Side-chain edits in a minibinder against a pyridoxamine 5'-phosphate oxidase family protein

The target is a pyridoxamine 5'-phosphate oxidase family protein from Actinomycetes.

Target sequence: MLDAAVRIVRARPYGSLATTDADGRPRVRIVQHLAVEDDATVWFGTSPRTRKAAELTARPEVCYSVLRDDGKASAYAALYARAEVIADPAELRARWIDELAPFFPAGPAGGDIVLVRLAPHRVEVLDFGAGIHPDPFGLAAAITERGPGGWA

Starting binder sequence: MRRFSRRLRRLLTREERRRLRRAVRFLLRKMEPEFALQVLIDNAEDLFGRYVTDEELSAIADYLYEVYEEMQ

A model of the two together, with the target as the first chain:
């Protein structure tokens, strides 16, 4: 369920971004997302000089995952997405949040930050608290994929 | 009294030390030190706009816990 994934991502400010390095091996790191759209598009900022920025540019198919573990029913969303790196200061200014300032003190026009847009084409959700588990044991996630006519 | 160790002053520029101090204080206001450290380490390249060595990461970790103890 797309709306269930959006709720999980919005409940946590951080997620795990998985990328592929130049040797074809997976790499993962914590990222703070800036925004999550109703279509599960995720935005974050990063330095264009980082390894992750180079990996996203070279191999834009990624996975962004969020675990909500608040001591009640755990929930998990995985967003399989294509990344786009955006250097436009107007886009950066539009999505700027206070959490960026310690990492990028020159601001949205300072040249030390780019935006990354993660446009998902497949979303997997498991959320027992919301009744989103296709089987009673949660052995498989609920899956929705983007097709020519929209999400299915 | 100086807040940066001789090791940090050798490894990081003045601007990098300023960014480090701001990032550490920001993170420690919001989260437990263990998670703050993981976020800082995972995002050190963003912070400095360059590759960050293991020696630098070690010094950064020590600094984070020193700041944490001062805030108690």
């Amino acid at each position: 369920m797309l709306d269930a994934a959006v709720r999980i991502v919005r409940a946590r400010p951080y997620g795990s971004l998985a990328t592929t390095d130049a040797d074809g091996r997976p790499r993962v790191r914590i990222v703070q997302h800036l925004a999550v759209e109703d279509d599960a598009t995720v935005w974050f900022g990063t330095s264009p000089r980082t390894r992750k920025a180079a990996e996203l540019t070279a191999r834009p198919e990624v996975c962004y995952s969020v675990l909500r573990d608040d001591g009640k029913a755990s929930a998990y969303a995985a967003l399989y997405a294509r990344a786009e790196v955006i250097a436009d200061p107007a886009e950066l200014r539009a999505r700027w949040i206070d959490e960026l300032a310690p990492f990028f003190p020159a601001g949205p026009a300072g040249g030390d930050i780019v935006l990354v847009r993660l446009a998902p084409h497949r979303v997997e959700v498991l959320d027992f608290g919301a009744g989103i588990h296709p089987d009673p044991f949660g052995l498989a996630a609920a899956i929705t994929e983007r097709g020519p006519g929209g999400w299915a | 009294m100086r807040r940066f160790s001789r090791r940090l002053r050798r490894l990081l520029t003045r601007e990098e030390r300023r960014r480090l101090r701001r990032a550490v204080r920001f993170l420690l206001r919001k989260m437990e030190p263990e998670f703050a450290l993981q976020v800082l380490i995972d995002n050190a390249e963003d912070l400095f706009g360059r590759y960050v060595t293991d020696e630098e990461l070690s010094a950064i970790a020590d600094y984070l816990y020193e700041v944490y103890e001062e805030m108690q």

All structures and binding effects described here are computed rather than measured, and they may be mistaken.

The first edit is Q38E, and binding is predicted to hold at about the starting level. Gln38, on the binder's third helix, rests against target Ile30, whereas glutamate only grazes it. This contact seems to matter little, and the starting design remains the best so far.

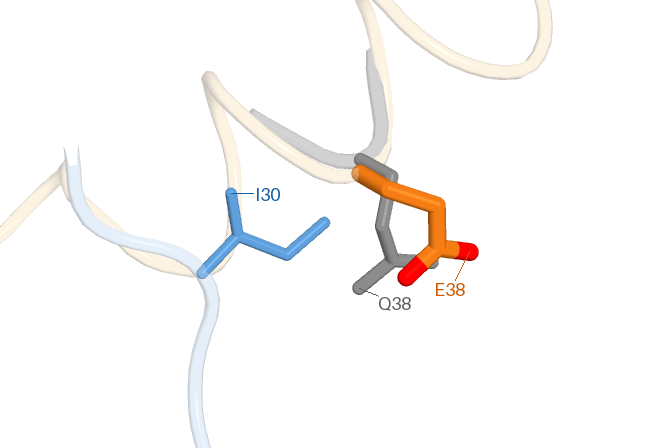
Close-up of Q38E near target Ile30, with the old side chain in gray, the new one in orange and target residues in blue. Each close-up shows one of several predicted models, with close polar atoms joined by dashes; some don't hold up in repeat predictions, and the text doesn't count them.

With F26H, the binder is expected to hold the target more firmly. Phe26, on the binder's second helix, lies against target Glu99 and Pro102, and histidine keeps both contacts. The contacts alone do not explain the gain, though a smaller, polar ring may be a better neighbor for the glutamate. The edit is carried forward.

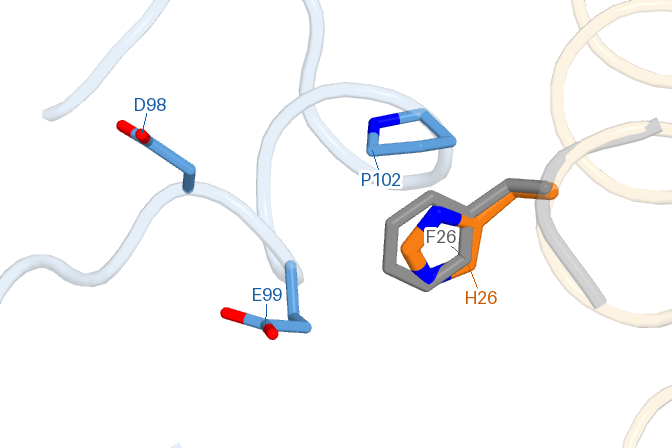
Close-up of F26H with target Asp98, Glu99 and Pro102.

Following D46P, predicted binding is far worse than for the best design so far. Binder Asp46, on the third helix, hydrogen bonds to target Thr46 and the backbone of Ser47, packs against Thr46 and Phe104, and forms a salt bridge with Lys52. The proline variant cannot be placed reliably on the target. Proline lacks the carboxylate and may also distort the helix, so Asp46 stays.

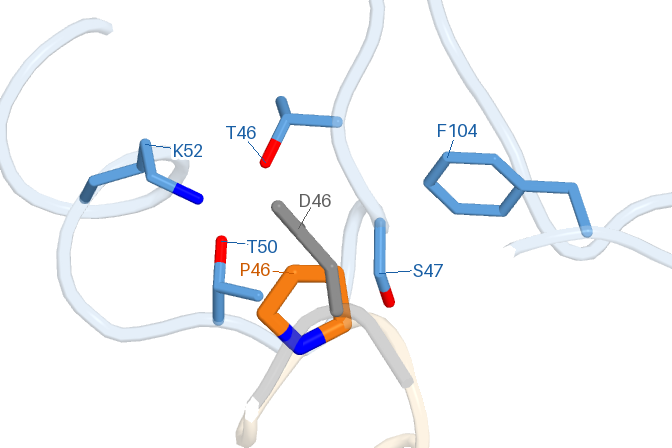
Close-up of D46P, laid onto the earlier design's pose, with target Thr46, Ser47, Thr50, Lys52 and Phe104.

L47I is evaluated next, and the prediction is strongly unfavorable. Leu47, on the binder's third helix, sits against target Phe103, but with isoleucine no dependable binding arrangement emerges. The two are equal in size and similarly hydrophobic, which points to shape: isoleucine branches next to the backbone and is less comfortable in a helix. Leucine is retained.

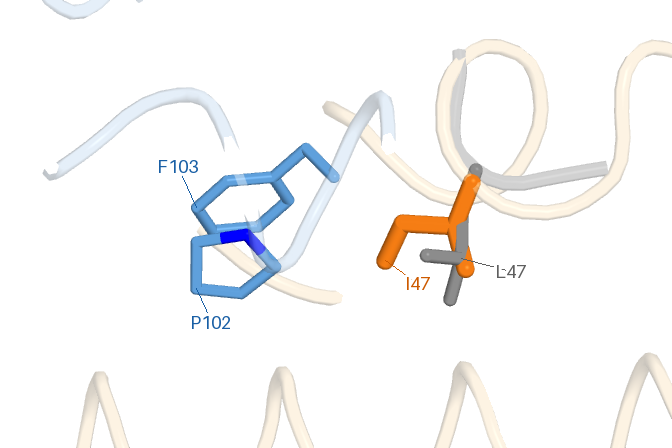
Close-up of L47I with target Pro102 and Phe103.

Taken on its own, D46Y appears in the model to disfavor binding greatly. The binder's aspartate fits among target Thr46, Ser47, Lys52 and Phe104, while the position of the tyrosine variant on the target is uncertain. A large neutral ring cannot form the salt bridge and probably crowds the site. The edit is discarded.

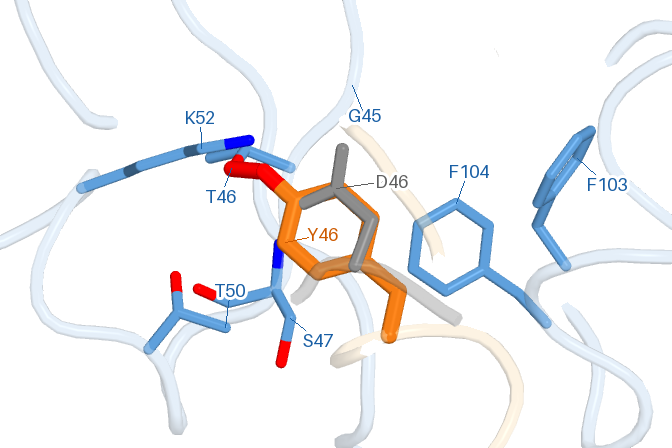
Close-up of D46Y with target Gly45, Thr46, Ser47, Thr50, Lys52, Phe103 and Phe104.

For the F35E variant, predicted binding deteriorates sharply. Phe35, on the binder's third helix, covers target Tyr14 and Ile30, and glutamate yields no trustworthy complex. Exchanging an aromatic ring for a charge against this largely nonpolar patch presumably removes good packing and strips water from a carboxylate without compensation. Phe35 is kept.

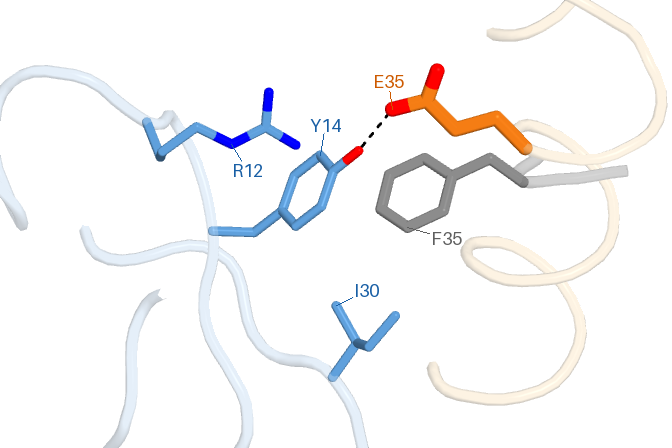
Close-up of F35E with target Arg12, Tyr14 and Ile30.

The next edit is D46N, and binding is predicted to worsen greatly. Asparagine is nearly the shape of the binder's aspartate and can still form hydrogen bonds, yet this variant also has no reliable placement. Like proline and tyrosine, it lacks the negative charge, which suggests that the carboxylate is needed to pair with target Lys52 and to accept hydrogen bonds from Thr46 and Ser47. Asp46 again stays.

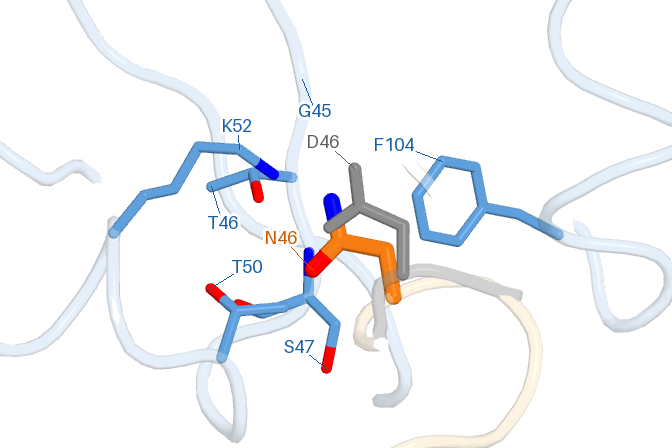
Close-up of D46N, laid onto the earlier design's pose, with target Gly45, Thr46, Ser47, Thr50, Lys52 and Phe104.

With G49S, the modelled binder holds the target much more firmly. Gly49, in the loop after the binder's third helix, only brushes target Ser47 and Arg49. Serine hydrogen bonds to both, and its backbone makes a further hydrogen bond to Arg49. Elsewhere, binder Tyr51 gains contact with target Arg49 and Thr50, and binder Leu27 with target Phe103. A small hydroxyl seems well suited to this polar target loop and may help seat the wider interface. The edit joins F26H in the best design so far.

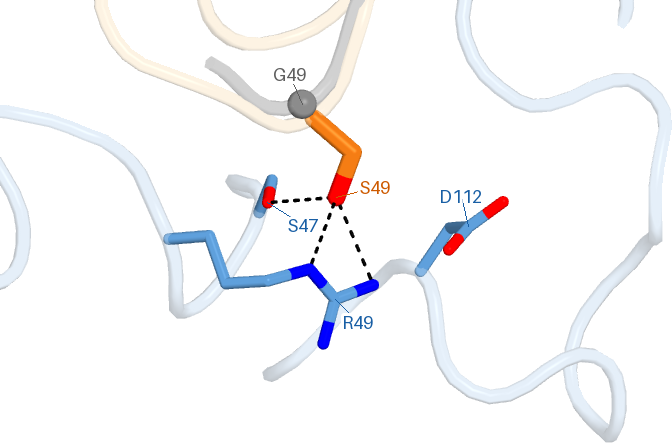
Close-up of G49S with target Ser47, Arg49 and Asp112.

Following T13S, the target is expected to be bound about as well as by the best design so far. Position 13 lies in a binder loop, where neither threonine nor serine touches the target consistently. Losing a methyl group here seems immaterial, and the edit is not taken up.

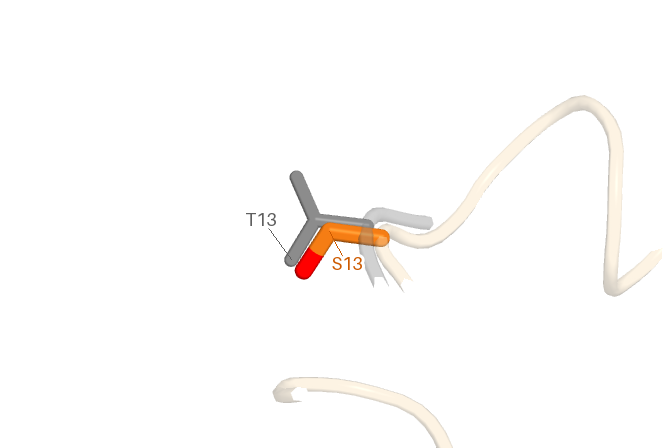
Close-up of T13S, with no target residue near enough to be drawn.

D42E is evaluated for its effect on binding, and the computed result is strongly unfavorable. Asp42, on the binder's third helix, lies against target Arg29 and Ile30 and hydrogen bonds to the Ile30 backbone. Glutamate keeps the packing but loses the hydrogen bond, and binder Ala23 and Leu27 lose contact with target Phe103. Since the charge is unchanged, the extra methylene probably misplaces the carboxylate and shifts the binder. Asp42 is retained.

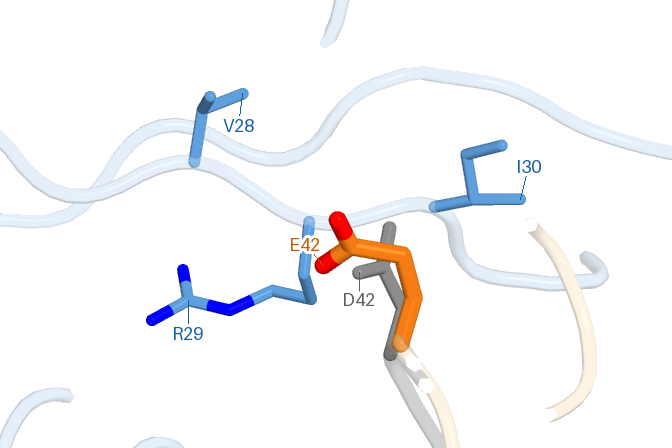
Close-up of D42E with target Val28, Arg29 and Ile30.

Taken on its own, L64F appears to favor binding in the prediction. Position 64 is on the binder's fourth helix, and neither leucine nor phenylalanine makes lasting contact with the target, so the contacts do not account for the gain. The larger ring might steady the binder's own fold, but this is conjecture. The edit is carried forward with F26H and G49S.

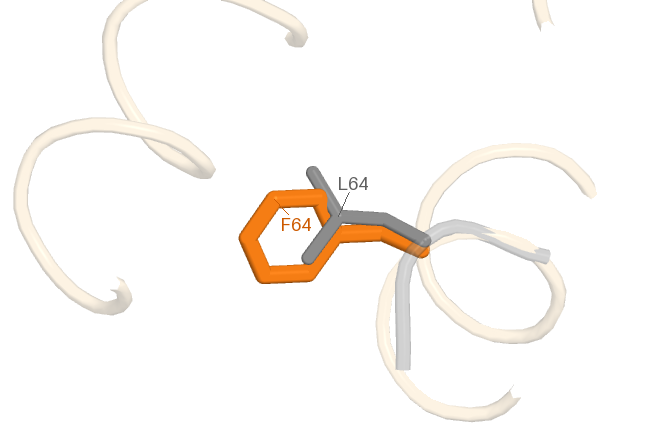
Close-up of L64F, with no target residue near enough to be drawn.

For the L27A variant, modelled binding deteriorates. Leu27, on the binder's second helix, reaches target Phe103, whereas alanine has no stable contact with the target. Binder Ala23 also loses Phe103, although binder His26 gains packing against target Glu99. The shorter side chain likely leaves the Phe103 ring less well covered, and Leu27 stays.

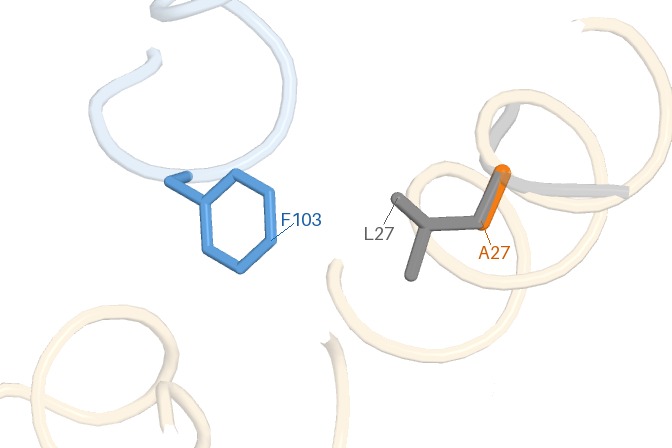
Close-up of L27A with target Phe103.

The next edit is Y51H, and binding is predicted to worsen. Tyr51, in the same binder loop as Ser49, spreads across target Arg49, Thr50 and Arg51, while histidine touches only Arg51. The smaller ring seems unable to span this stretch of the target, so tyrosine is kept.

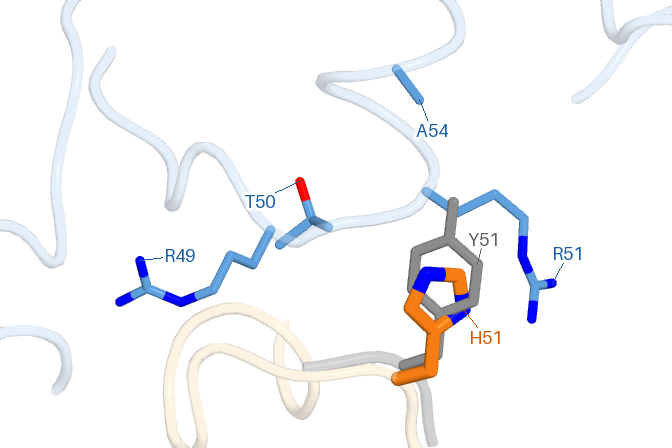
Close-up of Y51H with target Arg49, Thr50, Arg51 and Ala54.

With R50D, the binder is expected to hold the target far less firmly. Arg50, in that binder loop, makes only glancing contact with target Arg49, yet the aspartate variant cannot be positioned with confidence. So marginal a contact does not explain the loss, especially as an acid might be thought to suit a nearby arginine. The edit may disturb the binder's own loop, and it is discarded.

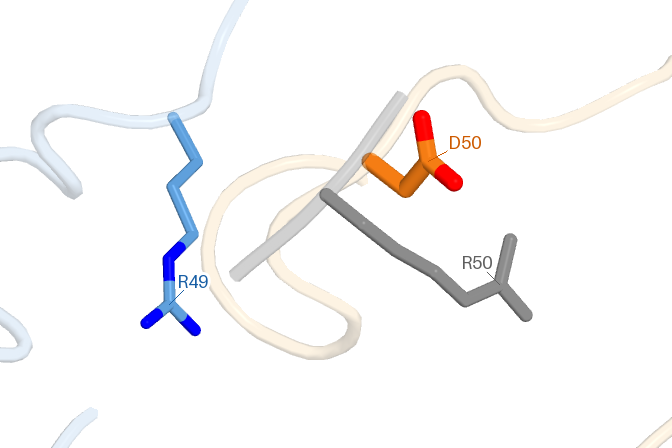
Close-up of R50D with target Arg49.

Following K30R, predicted binding is about equal to that of the best design so far. Lys30, on the binder's second helix, forms a salt bridge with target Glu99, while arginine makes no persistent contact despite carrying the same charge. This particular bridge therefore seems dispensable. With nothing gained, lysine stays.

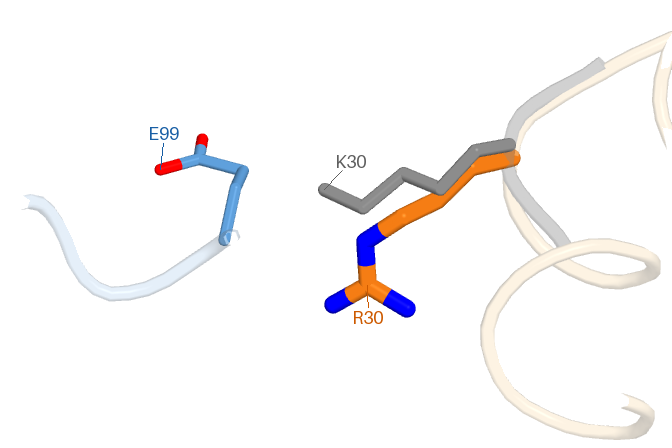
Close-up of K30R with target Glu99.

Y51D is evaluated next, and the prediction is strongly unfavorable. Aspartate trades the binder tyrosine's packing on target Arg49, Thr50 and Arg51 for a salt bridge with Arg51. Binder Glu45 loses its own packing and salt bridge with Arg51 and pairs with target Lys52, and binder Val52 loses its backbone hydrogen bond to Arg51. Binder His26 also gains packing against target Glu99. The new acid appears to displace an existing partner of Arg51 and, like histidine, covers less of the target than tyrosine does. Tyr51 is retained.

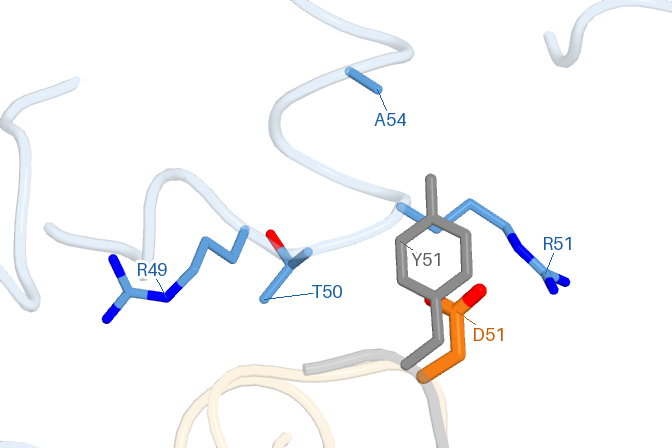
Close-up of Y51D with target Arg49, Thr50, Arg51 and Ala54.

Taken on its own, E45T appears in the model to disfavor binding greatly. Glu45, on the binder's third helix, lies against target Thr50 and Arg51, hydrogen bonds to the Arg51 backbone and forms a salt bridge with its side chain. Threonine gives no credible bound arrangement. Being short and neutral, it probably has neither the reach nor the charge for these interactions, and Glu45 stays.

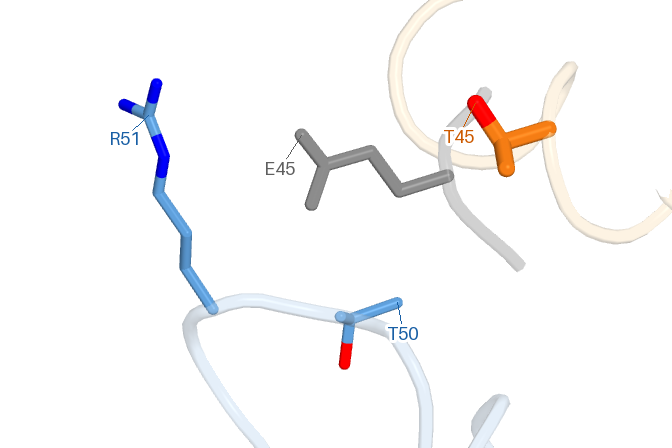
Close-up of E45T with target Thr50 and Arg51.

For the L47Y variant, binding is predicted to deteriorate. Tyrosine still meets target Phe103, as leucine does, but binder Asn43 loses its contact with that ring. Binder Arg22 and His26 newly touch target Pro102 and Phe103, respectively. The bulkier residue seems to rearrange the packing without improving it, which, together with the isoleucine result, suggests that leucine's shape fits best of the three. The edit is discarded.

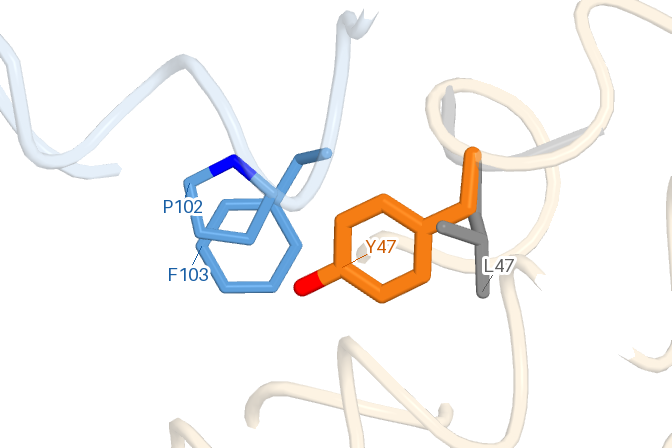
Close-up of L47Y with target Pro102 and Phe103.

The best design overall carries F26H, G49S and L64F, and it is predicted to bind far better than the starting design. Its interface is modelled with confidence, and in it binder His26 hydrogen bonds to target Glu99 while resting on Pro102.

Final binder sequence: MRRFSRRLRRLLTREERRRLRRAVRHLLRKMEPEFALQVLIDNAEDLFSRYVTDEELSAIADYFYEVYEEMQ

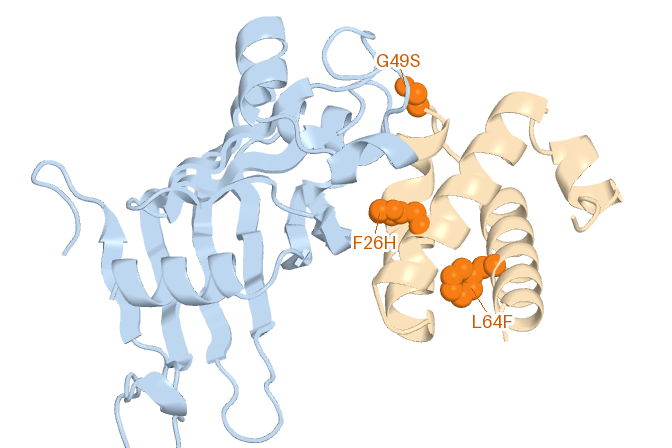
The whole final complex, with the target in pale blue, the binder in pale orange and the side chains that differ from the start as orange spheres.

Against this target, the predictions favor a binder whose third helix presents three precisely sized acids. These are aspartate at 42 for the backbone of target Ile30, glutamate at 45 for target Arg51, and aspartate at 46 for target Thr46, Ser47 and Lys52. In the following binder loop, they favor serine at 49 to hydrogen bond with target Ser47 and Arg49, arginine over aspartate at 50, and a broad tyrosine ring at 51 across target residues 49 to 51.

They also favor nonpolar cover for two patches, with binder Phe35 over target Tyr14 and Ile30, and binder Leu27 and Leu47 against target Phe103. Histidine is preferred to phenylalanine at binder position 26, beside target Glu99, and phenylalanine to leucine at 64, away from the interface. Binder positions 13, 30 and 38 tolerate the conservative edits tried.

The predictions argue against lengthening the acid at binder position 42, neutralizing those at 45 and 46, shrinking the side chains at 27 and 51, or putting isoleucine or tyrosine at 47. They also disfavor new acids at 35, 50 and 51, even where a target arginine lies close by.